Target, the methylated-DNA-[protein]-cysteine S-methyltransferase DNA binding domain-containing protein from Pseudomonas: MPHSRFQHSDTPETRQAALFGVMAEIPPGKVVSYGQLAELAGLGRAARWVGRTLSRLPEGTTLPWHRVIGADGRISLPSDSLPGIEQRQRLRAEGIIFHNDQVDMRRHRWNPLQACE

Starting design, a 75-residue minibinder: QRRARAARADFAWLLEIFRKAMRSSGGRDERRFLRAMRAIARRQGAESDDPEMRRKWRELEREVDRLERAARRRQ

A model of the two together, with the target as the first chain:
């Protein structure tokens, strides 16, 4: 059955495209939460779906998944796991400040309404 | 070499996602997905240190620009 061509955001592929387009715009040294990313991509309240989608990215991807973290500034990947170590290292290399394994969200949260100016 | 392989896998995987999404889009939805493709191509090209992948991302960006211009002329 053909679907309406205006239901783009309702398919897995259109949701993924929207997500990855916004994620690709996050600057170095800035982060977003899973929920914030979902809202910016027009997906509504979809933080868990975002997390699952990011966990399925190809190994070694150059998409900036490392800039997506928990709303409280915590990284969900354990600090003793290889991907958790990698994420922290990449964020630190971009100048991200951690306090007690939490990112200072007041300093580092991306505000795309002001990012271009 | 490992980074170059990953970048090619990223390109192919993302392109497949966008191609599927574009088959069901039109009008306003088409422009949204073209903008997303452009953002990815621009960022990945700027962050890639593999010259071949930089060329592929730039080619994708140019193709998206062509599609966007064509869509604009139809209004």
């Amino acid at each position: 059955m053909p679907h309406s061509r205006f239901q783009h955001s309702d398919t897995p592929e259109t949701r993924q495209a929207a997500l990855f387009g916004v994620m690709a715009e996050i600057p170095p040294g800035k982060v977003v939460s899973y929920g914030q990313l979902a809202e910016l991509a027009g997906l509504g309240r979809a933080a868990r779906w975002v997390g699952r989608t990011l966990s399925r990215l190809p190994e070694g991807t150059t998409l900036p998944w490392h800039r997506v973290i928990g709303a409280d500034g915590r990284i969900s990947l354990p600090s003793d796991s290889l991907p958790g170590i990698e994420q922290r290292q990449r964020l630190r290399a971009e100048g991200i400040i951690f306090h007690n394994d939490q990112v200072d969200m007041r300093r580092h949260r991306w505000n795309p309404l002001q990012a271009c100016e | 070499q490992r980074r170059a392989r990953a970048a090619r896998a990223d390109f192919a995987w993302l392109l497949e996602i966008f191609r599927k999404a574009m088959r069901s889009s039109g009008g306003r939805d088409e422009r949204r997905f073209l903008r997303a493709m452009r953002a990815i191509a621009r960022r990945q090209g700027a962050e890639s240190d593999d010259p071949e992948m930089r060329r592929k991302w730039r080619e994708l960006e140019r193709e998206v620009d062509r599609l966007e211009r064509a869509a604009r002329r139809r209004q």

The site combines a target helix, running through Glu13, Ala17, Phe20 and Ala24, with a loop spanning Leu57 to Pro64. The binder meets it with its first two helices, laying mostly nonpolar side chains around target Phe20 and offering hydrogen bonds to target Thr61 and Thr62. All structures and binding outcomes described here come from computational prediction, not measurement. Each trial modifies, and is compared with, the working design, meaning the best design up to that point.

## Trial 1: I17E

Binder Ile17, in the first helix, rests against target Glu13, Gln16, Ala17 and Phe20. With I17E, the binder is predicted to bind more weakly, and the substitution is dropped. The variant has no reliable placement on the target. A carboxylate here would probably be partly buried on a nonpolar patch and repelled by target Glu13.

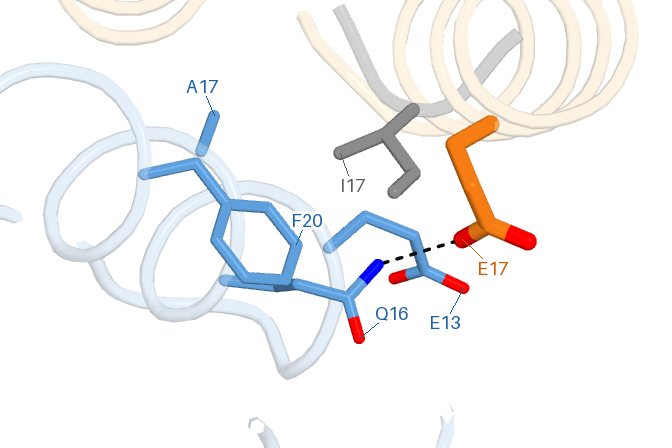
I17E beside target Glu13, Gln16, Ala17 and Phe20, with the old side chain in gray, the new one in orange and target residues in blue. In every panel, a dashed line is a polar contact in that particular model; the discussion ignores those that don't recur across predictions.

## Trial 2: I17V, F18K and D29E

I17V shortens the same side chain. F18K replaces a neighbor with no consistent target contact, and D29E lengthens a second-helix residue lying against target Phe6. Predicted affinity falls, and none is kept. The binding geometry becomes uncertain. Valine may fill the patch less well, or lysine may disturb the binder's own packing, but the effects cannot be separated.

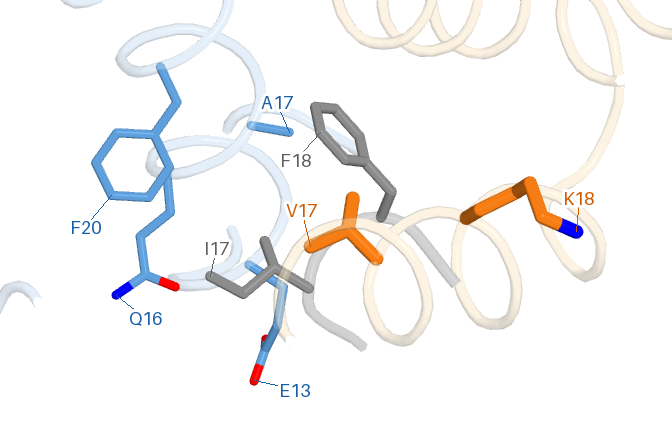
I17V and F18K, overlaid on the earlier design's pose, with target Glu13, Gln16, Ala17 and Phe20.

## Trial 3: S24H

Binder Ser24, late in the first helix, only grazes target His8 and Thr14. S24H leaves predicted affinity about the same and is not adopted. The histidine lies against target Thr11 and binder Ala21 reaches target Glu13, while binder Gln44 loses its packing and backbone hydrogen bond with target Thr62. These gains and losses may cancel.

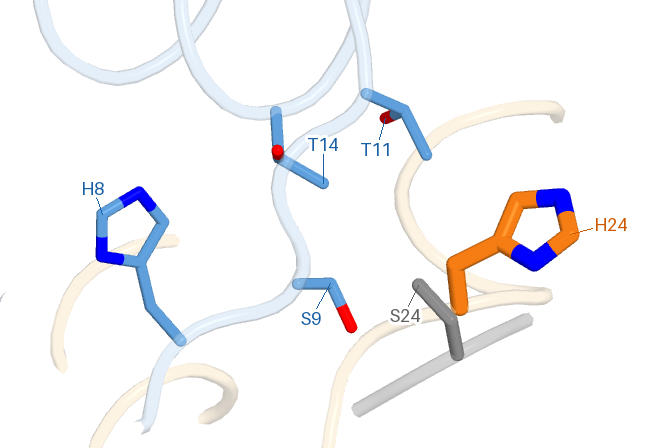
S24H with target His8, Ser9, Thr11 and Thr14.

## Trial 4: S24W and E47Q

S24W puts a larger ring at that peripheral position, and E47Q neutralizes a second-helix residue that brushes target Thr62. The modelled interaction gets weaker, so both are discarded. No dependable pose emerges. Tryptophan may be too bulky where histidine fits, although E47Q could also be responsible.

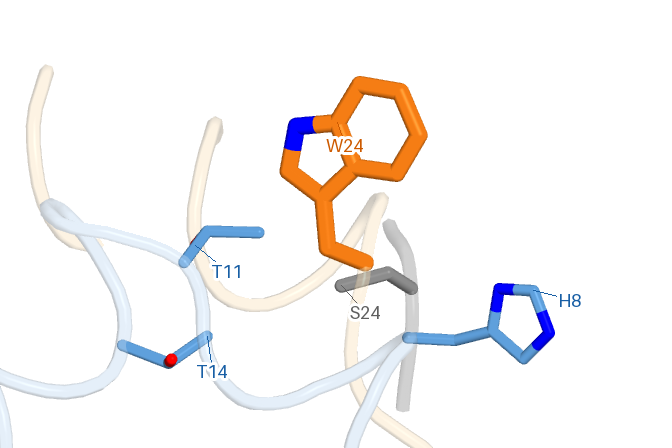
S24W with target His8, Thr11 and Thr14.

## Trial 5: I17S and S25H

I17S places a small polar residue where isoleucine covers target Glu13, Gln16, Ala17 and Phe20. S25H changes a residue in marginal contact with target His8. This variant is predicted to bind worse and is set aside. Its position on the target is unresolved. Lost nonpolar packing at binder position 17 is a plausible cause, consistent with trials 1 and 2.

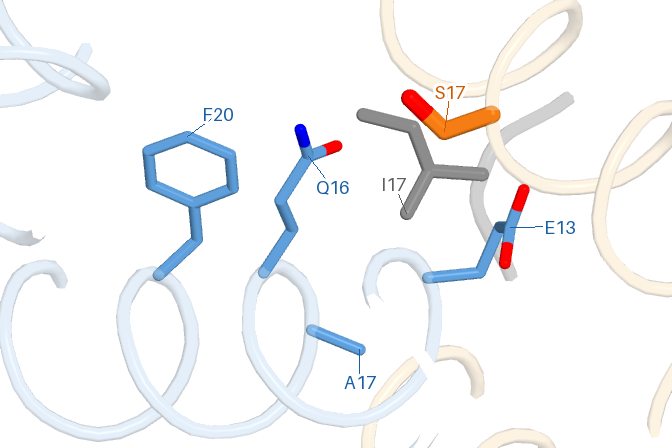
I17S with target Glu13, Gln16, Ala17 and Phe20.

## Trial 6: I17H, A21H and M22R

I17H and A21H introduce rings on successive helical turns, at the Ile17 patch and where binder Ala21 meets target Thr14. M22R alters a residue without a stable target contact. Predicted affinity falls, leaving the working design unchanged. The complex cannot be modelled with confidence. The polar rings may fit poorly against the target helix, though neither is tested alone.

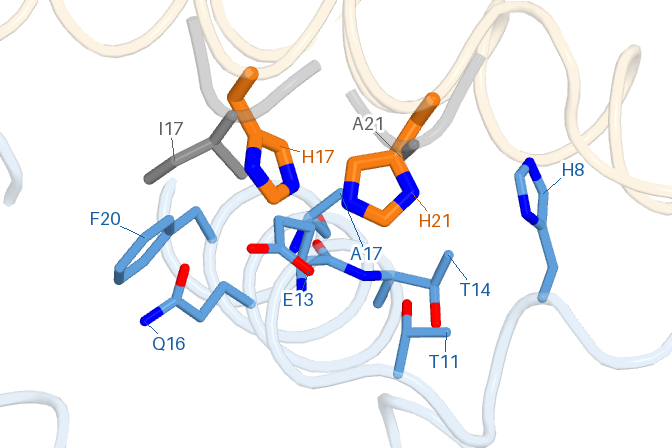
I17H and A21H, overlaid on the earlier design's pose, with target residues including Glu13, Thr14, Ala17 and Phe20.

## Trial 7: A21Y and A39W

A21Y and A39W make two binder alanines aromatic: Ala21 against target Thr14, and second-helix Ala39 against target Glu25. The pair is predicted to bind more weakly and is not retained. There is no trustworthy pose to inspect. Alanines allow helices to approach closely, so either large ring might hold the partners apart.

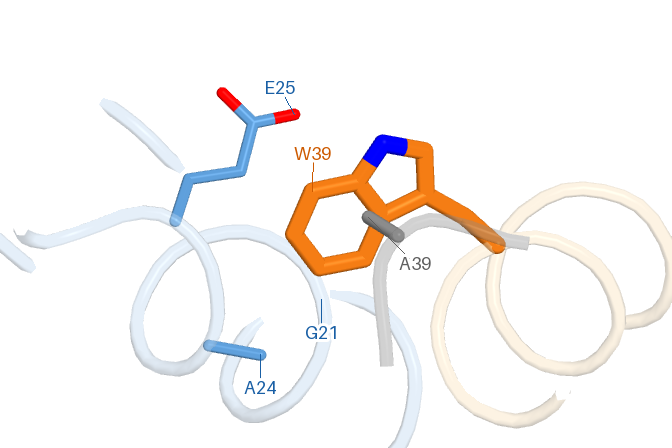
A39W with target Gly21, Ala24 and Glu25.

## Trial 8: A6Y, F18E and S24Y

A6Y enlarges a binder residue that sits on target Gly60. F18E charges a position with no regular target contact, and S24Y adds a ring near target His8 and Thr14. The modelled interaction weakens, and all are dropped. The variant lacks a well-defined binding mode. Crowding by either tyrosine, or loss of the nonpolar Phe18, could account for this.

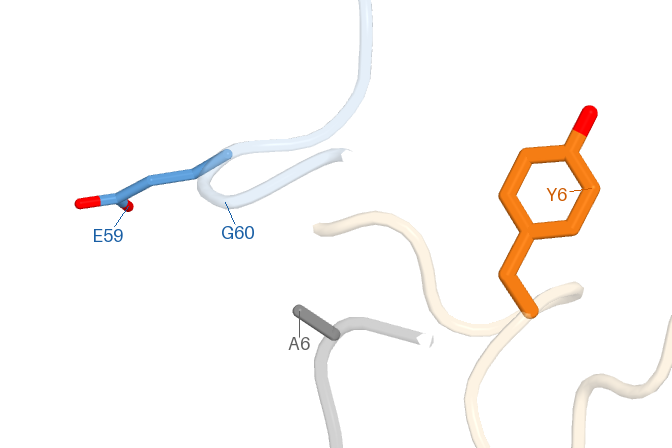
A6Y, overlaid on the earlier design's pose, with target Glu59 and Gly60.

## Trial 9: R32K

Binder Arg32, in the second helix, lightly touches target Ala18, Ala41 and Gly42. With R32K, which preserves the positive charge, the binder is predicted to bind more tightly, and this becomes the working design. The lysine makes no lasting target contact. Binder Ala21 gains packing on target Glu13, while binder Trp13 and Gln44 lose packing on target Pro58 and Thr62, respectively. These shifts do not clearly explain the improvement.

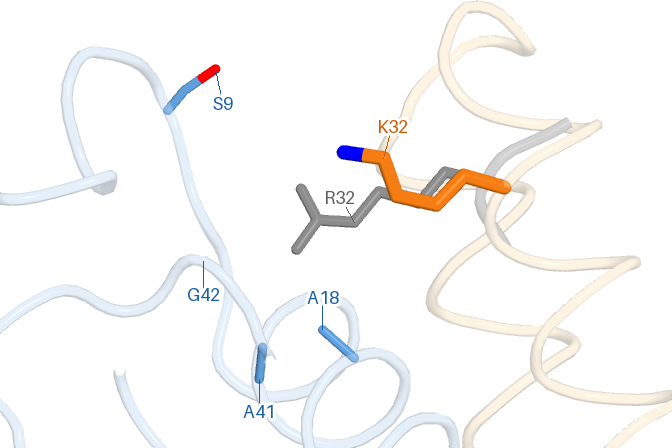
R32K with target Ser9, Ala18, Ala41 and Gly42.

## Trial 10: R72K

R72K makes the same exchange in the binder's third helix, where Arg72 has no consistent contact with the target. Predicted affinity is essentially unchanged, and arginine stays. Lysine is equally uninvolved, and although binder Trp13 regains target Pro58, that brings no evident benefit.

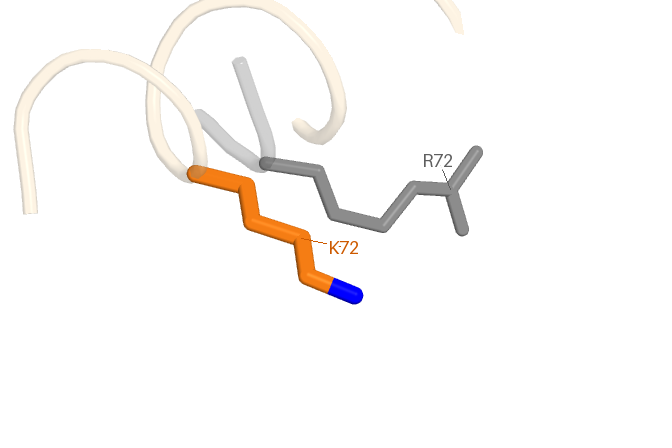
R72K, with no target residue near enough to be drawn.

## Trial 11: W13V and F18Q

W13V and F18Q remove two aromatic rings from the first helix. In the working design, binder Trp13 lies against target Phe20, Leu57 and Leu63, and binder Phe18 now touches target Ala17. Predicted affinity falls sharply, and both are rejected. No reliable arrangement of the complex remains. Valine probably cannot span the hydrophobic cluster, and glutamine may remove further nonpolar packing.

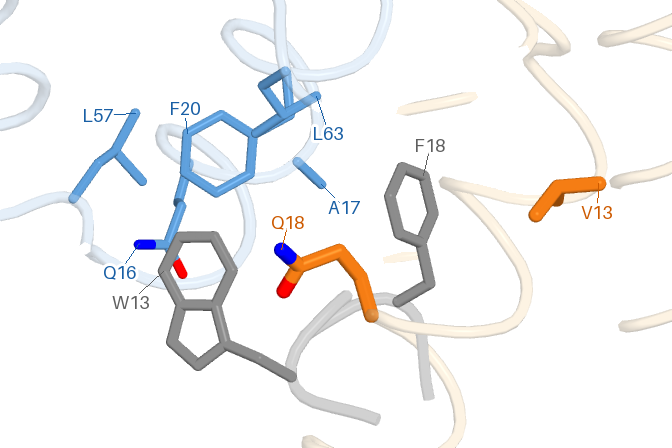
W13V and F18Q with target Gln16, Ala17, Phe20, Leu57 and Leu63.

## Trial 12: R3V and D10K

R3V replaces a binder residue that skims target Thr62. D10K reverses the charge of binder Asp10, which packs against target Thr61 and hydrogen-bonds to Thr61 and Thr62, including the latter's backbone. The variant is predicted to bind much worse and is discarded. Its pose is uncertain. D10K is the likelier cause, since lysine's side chain cannot accept hydrogen bonds as a carboxylate does.

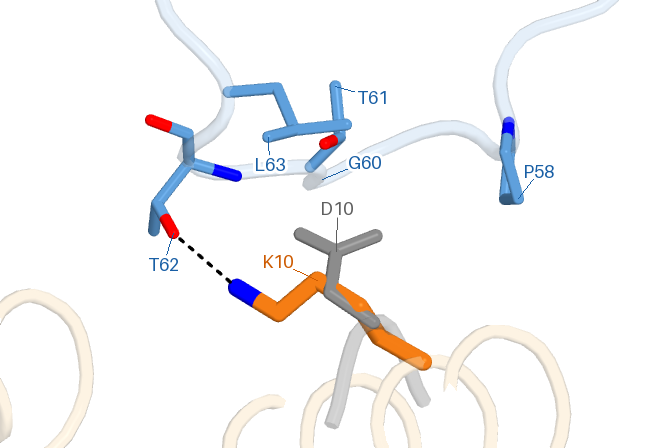
D10K with target Pro58, Gly60, Thr61, Thr62 and Leu63.

## Trial 13: A21D and F33L

A21D introduces an acid where binder Ala21 meets target Glu13 and Thr14. F33L shrinks a second-helix residue resting on target Thr14 and Ala17. The modelled interaction gets far weaker, and neither is kept. The binder has no convincing placement. Aspartate may be crowded and repelled by target Glu13, with leucine's share of the loss unknown.

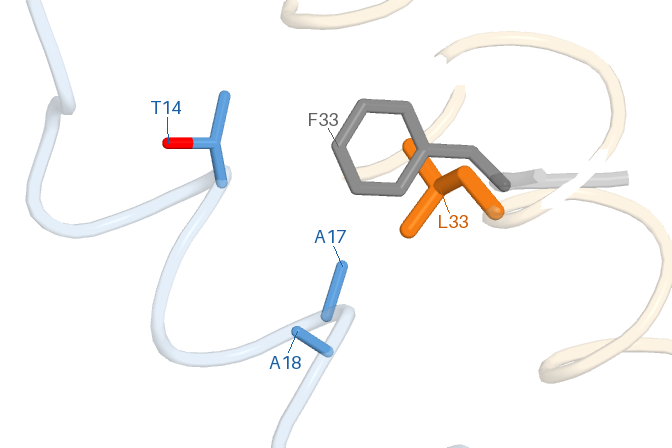
F33L, overlaid on the earlier design's pose, with target Thr14, Ala17 and Ala18.

## Trial 14: A6Q, I40V and R43H

A6Q extends the binder residue on target Gly60, and I40V trims one that covers target Phe20, Gly21 and Ala24. R43H replaces an arginine that hydrogen-bonds to the backbone of target Ala24 but lies near the like-charged target Arg67. Predicted affinity rises substantially, and all three enter the working design.

Binder His43 hydrogen-bonds to the backbone of target Thr62 and packs against Pro64. Binder Val40 keeps only target Phe20, and binder Gln6 just brushes target Pro58 and Glu59. Elsewhere, binder Gln44 gains packing on target Thr62 and a hydrogen bond to the Leu63 backbone, and binder Trp13 regains target Pro58. Binder Asp10 loses its contacts with target Thr61 and the Thr62 backbone. Relief of charge repulsion and a closer fit of the second helix to the loop may explain the gain, but no substitution can be credited alone.

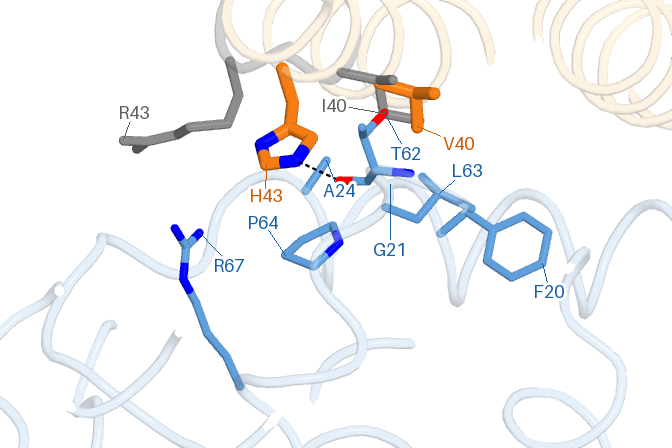
R43H and I40V with target residues including Phe20, Ala24, Thr62, Pro64 and Arg67.

## Trial 15: D10E and W13F

D10E lengthens binder Asp10, which now rests on target Pro58. W13F reduces the ring lying against target Phe20, Leu57 and Pro58. The design is predicted to bind better, and both substitutions are carried forward.

Binder Glu10 packs on target Pro58 and Thr61 and restores hydrogen bonds to Thr61 and the Thr62 backbone. Binder Phe13 keeps target Phe20 and Pro58 but not Leu57. Binder Gln6 settles against target Glu59, while the Gln44 bond to the target Leu63 backbone disappears, as do contacts of binder Asp29 with target His8 and binder Glu47 with target Thr62. The longer acid plausibly reaches the loop better, though the smaller ring may also help.

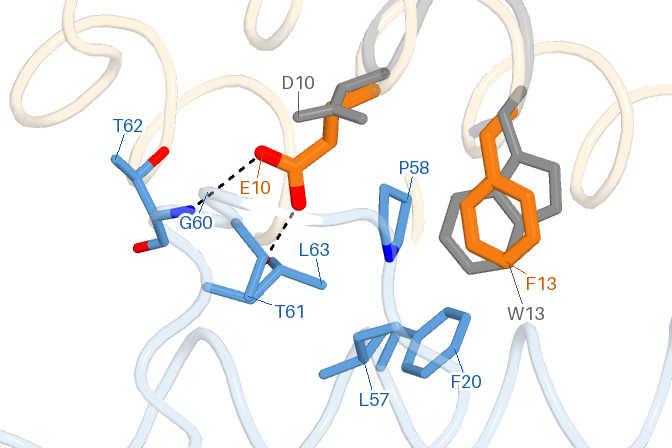
D10E and W13F with target residues including Phe20, Leu57, Pro58, Thr61 and Thr62.

## Trial 16: R28E

R28E reverses a charge at the start of the binder's second helix, where Arg28 has no persistent target contact. The modelled interaction holds steady, and the substitution is not taken up. Glutamate does not engage the target either, suggesting that charge matters little here.

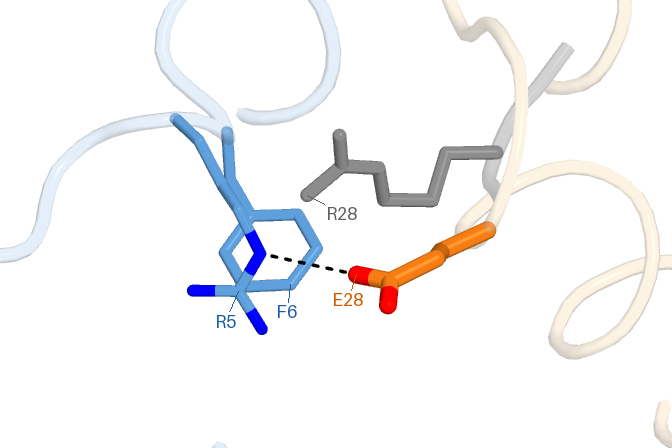
R28E with target Arg5 and Phe6.

## Trial 17: S24Q and F33H

S24Q lengthens a binder residue that now grazes target Ser9, Thr11 and Thr14. F33H makes the ring on target Thr14 and Ala17 more polar. The variant is predicted to bind about as well as the working design, which stays in place. Binder Gln24 packs on target Thr11 and hydrogen-bonds to Thr11 and Glu13, and binder Ala39 gains target Gly21, but binder His33 keeps only Thr14. Lost nonpolar packing may offset the new bonds, or such exposed bonds may simply add little.

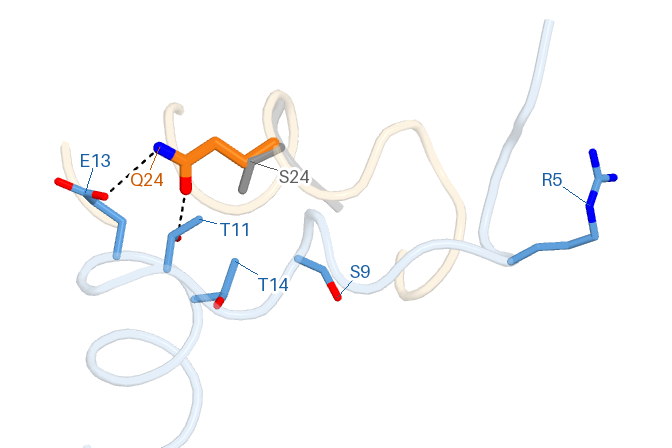
S24Q with target Arg5, Ser9, Thr11, Glu13 and Thr14.

## Trial 18: E52G and E61R

E52G and E61R replace two acids in the binder's third helix, neither in steady contact with the target. Predicted affinity shows no real change, and neither is adopted. Both positions stay out of the interface. Binder Gln44 recovers its bond to the target Leu63 backbone and binder Glu47 its packing on target Thr62, without apparent benefit.

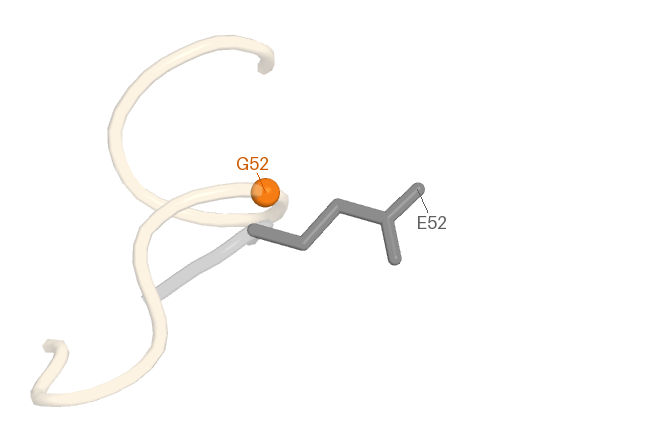
E52G, with no target residue within drawing range.

## The final design and the target's preferences

The best design overall is the one from trial 15: QRRARQARAEFAFLLEIFRKAMRSSGGRDERKFLRAMRAVARHQGAESDDPEMRRKWRELEREVDRLERAARRRQ

It carries A6Q, D10E, W13F, R32K, I40V and R43H. Its interface is modelled with confidence, and it is predicted to bind much more tightly than the starting design.

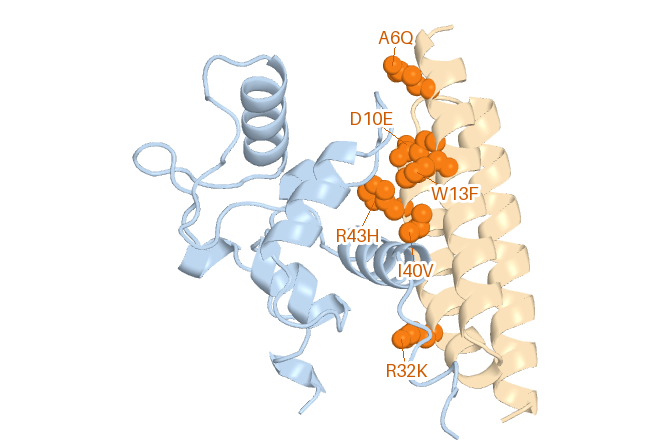
The final complex, with the target in pale blue, the binder in pale orange and side chains that differ from the start as orange spheres.

The predictions favor a nonpolar center around target Ala17, Phe20 and Leu63. On the binder, this means an aromatic ring at position 13, Leu14, Ile17, Phe18, Phe33 and an aliphatic residue at 40. Position 21 appears to need a small side chain to fit against target Glu13 and Thr14. Every variant replacing Ile17, Phe18 or Ala21 is predicted to bind worse, although only I17E is tested alone.

At the target loop, the predictions favor hydrogen-bonding partners for Thr61 and Thr62: an acid at binder position 10, with glutamate in the best design, together with His43 and Gln44. They suggest avoiding positive charge at binder position 10 or near target Arg67, acids facing target Glu13 from positions 17 and 21, and large aromatic rings at positions 6, 21, 24 and 39. Most of these cautions rest on combined substitutions. Lysine is favored over arginine at position 32 for reasons that remain unclear, while the changes tried at position 28 and in the third helix have little predicted effect.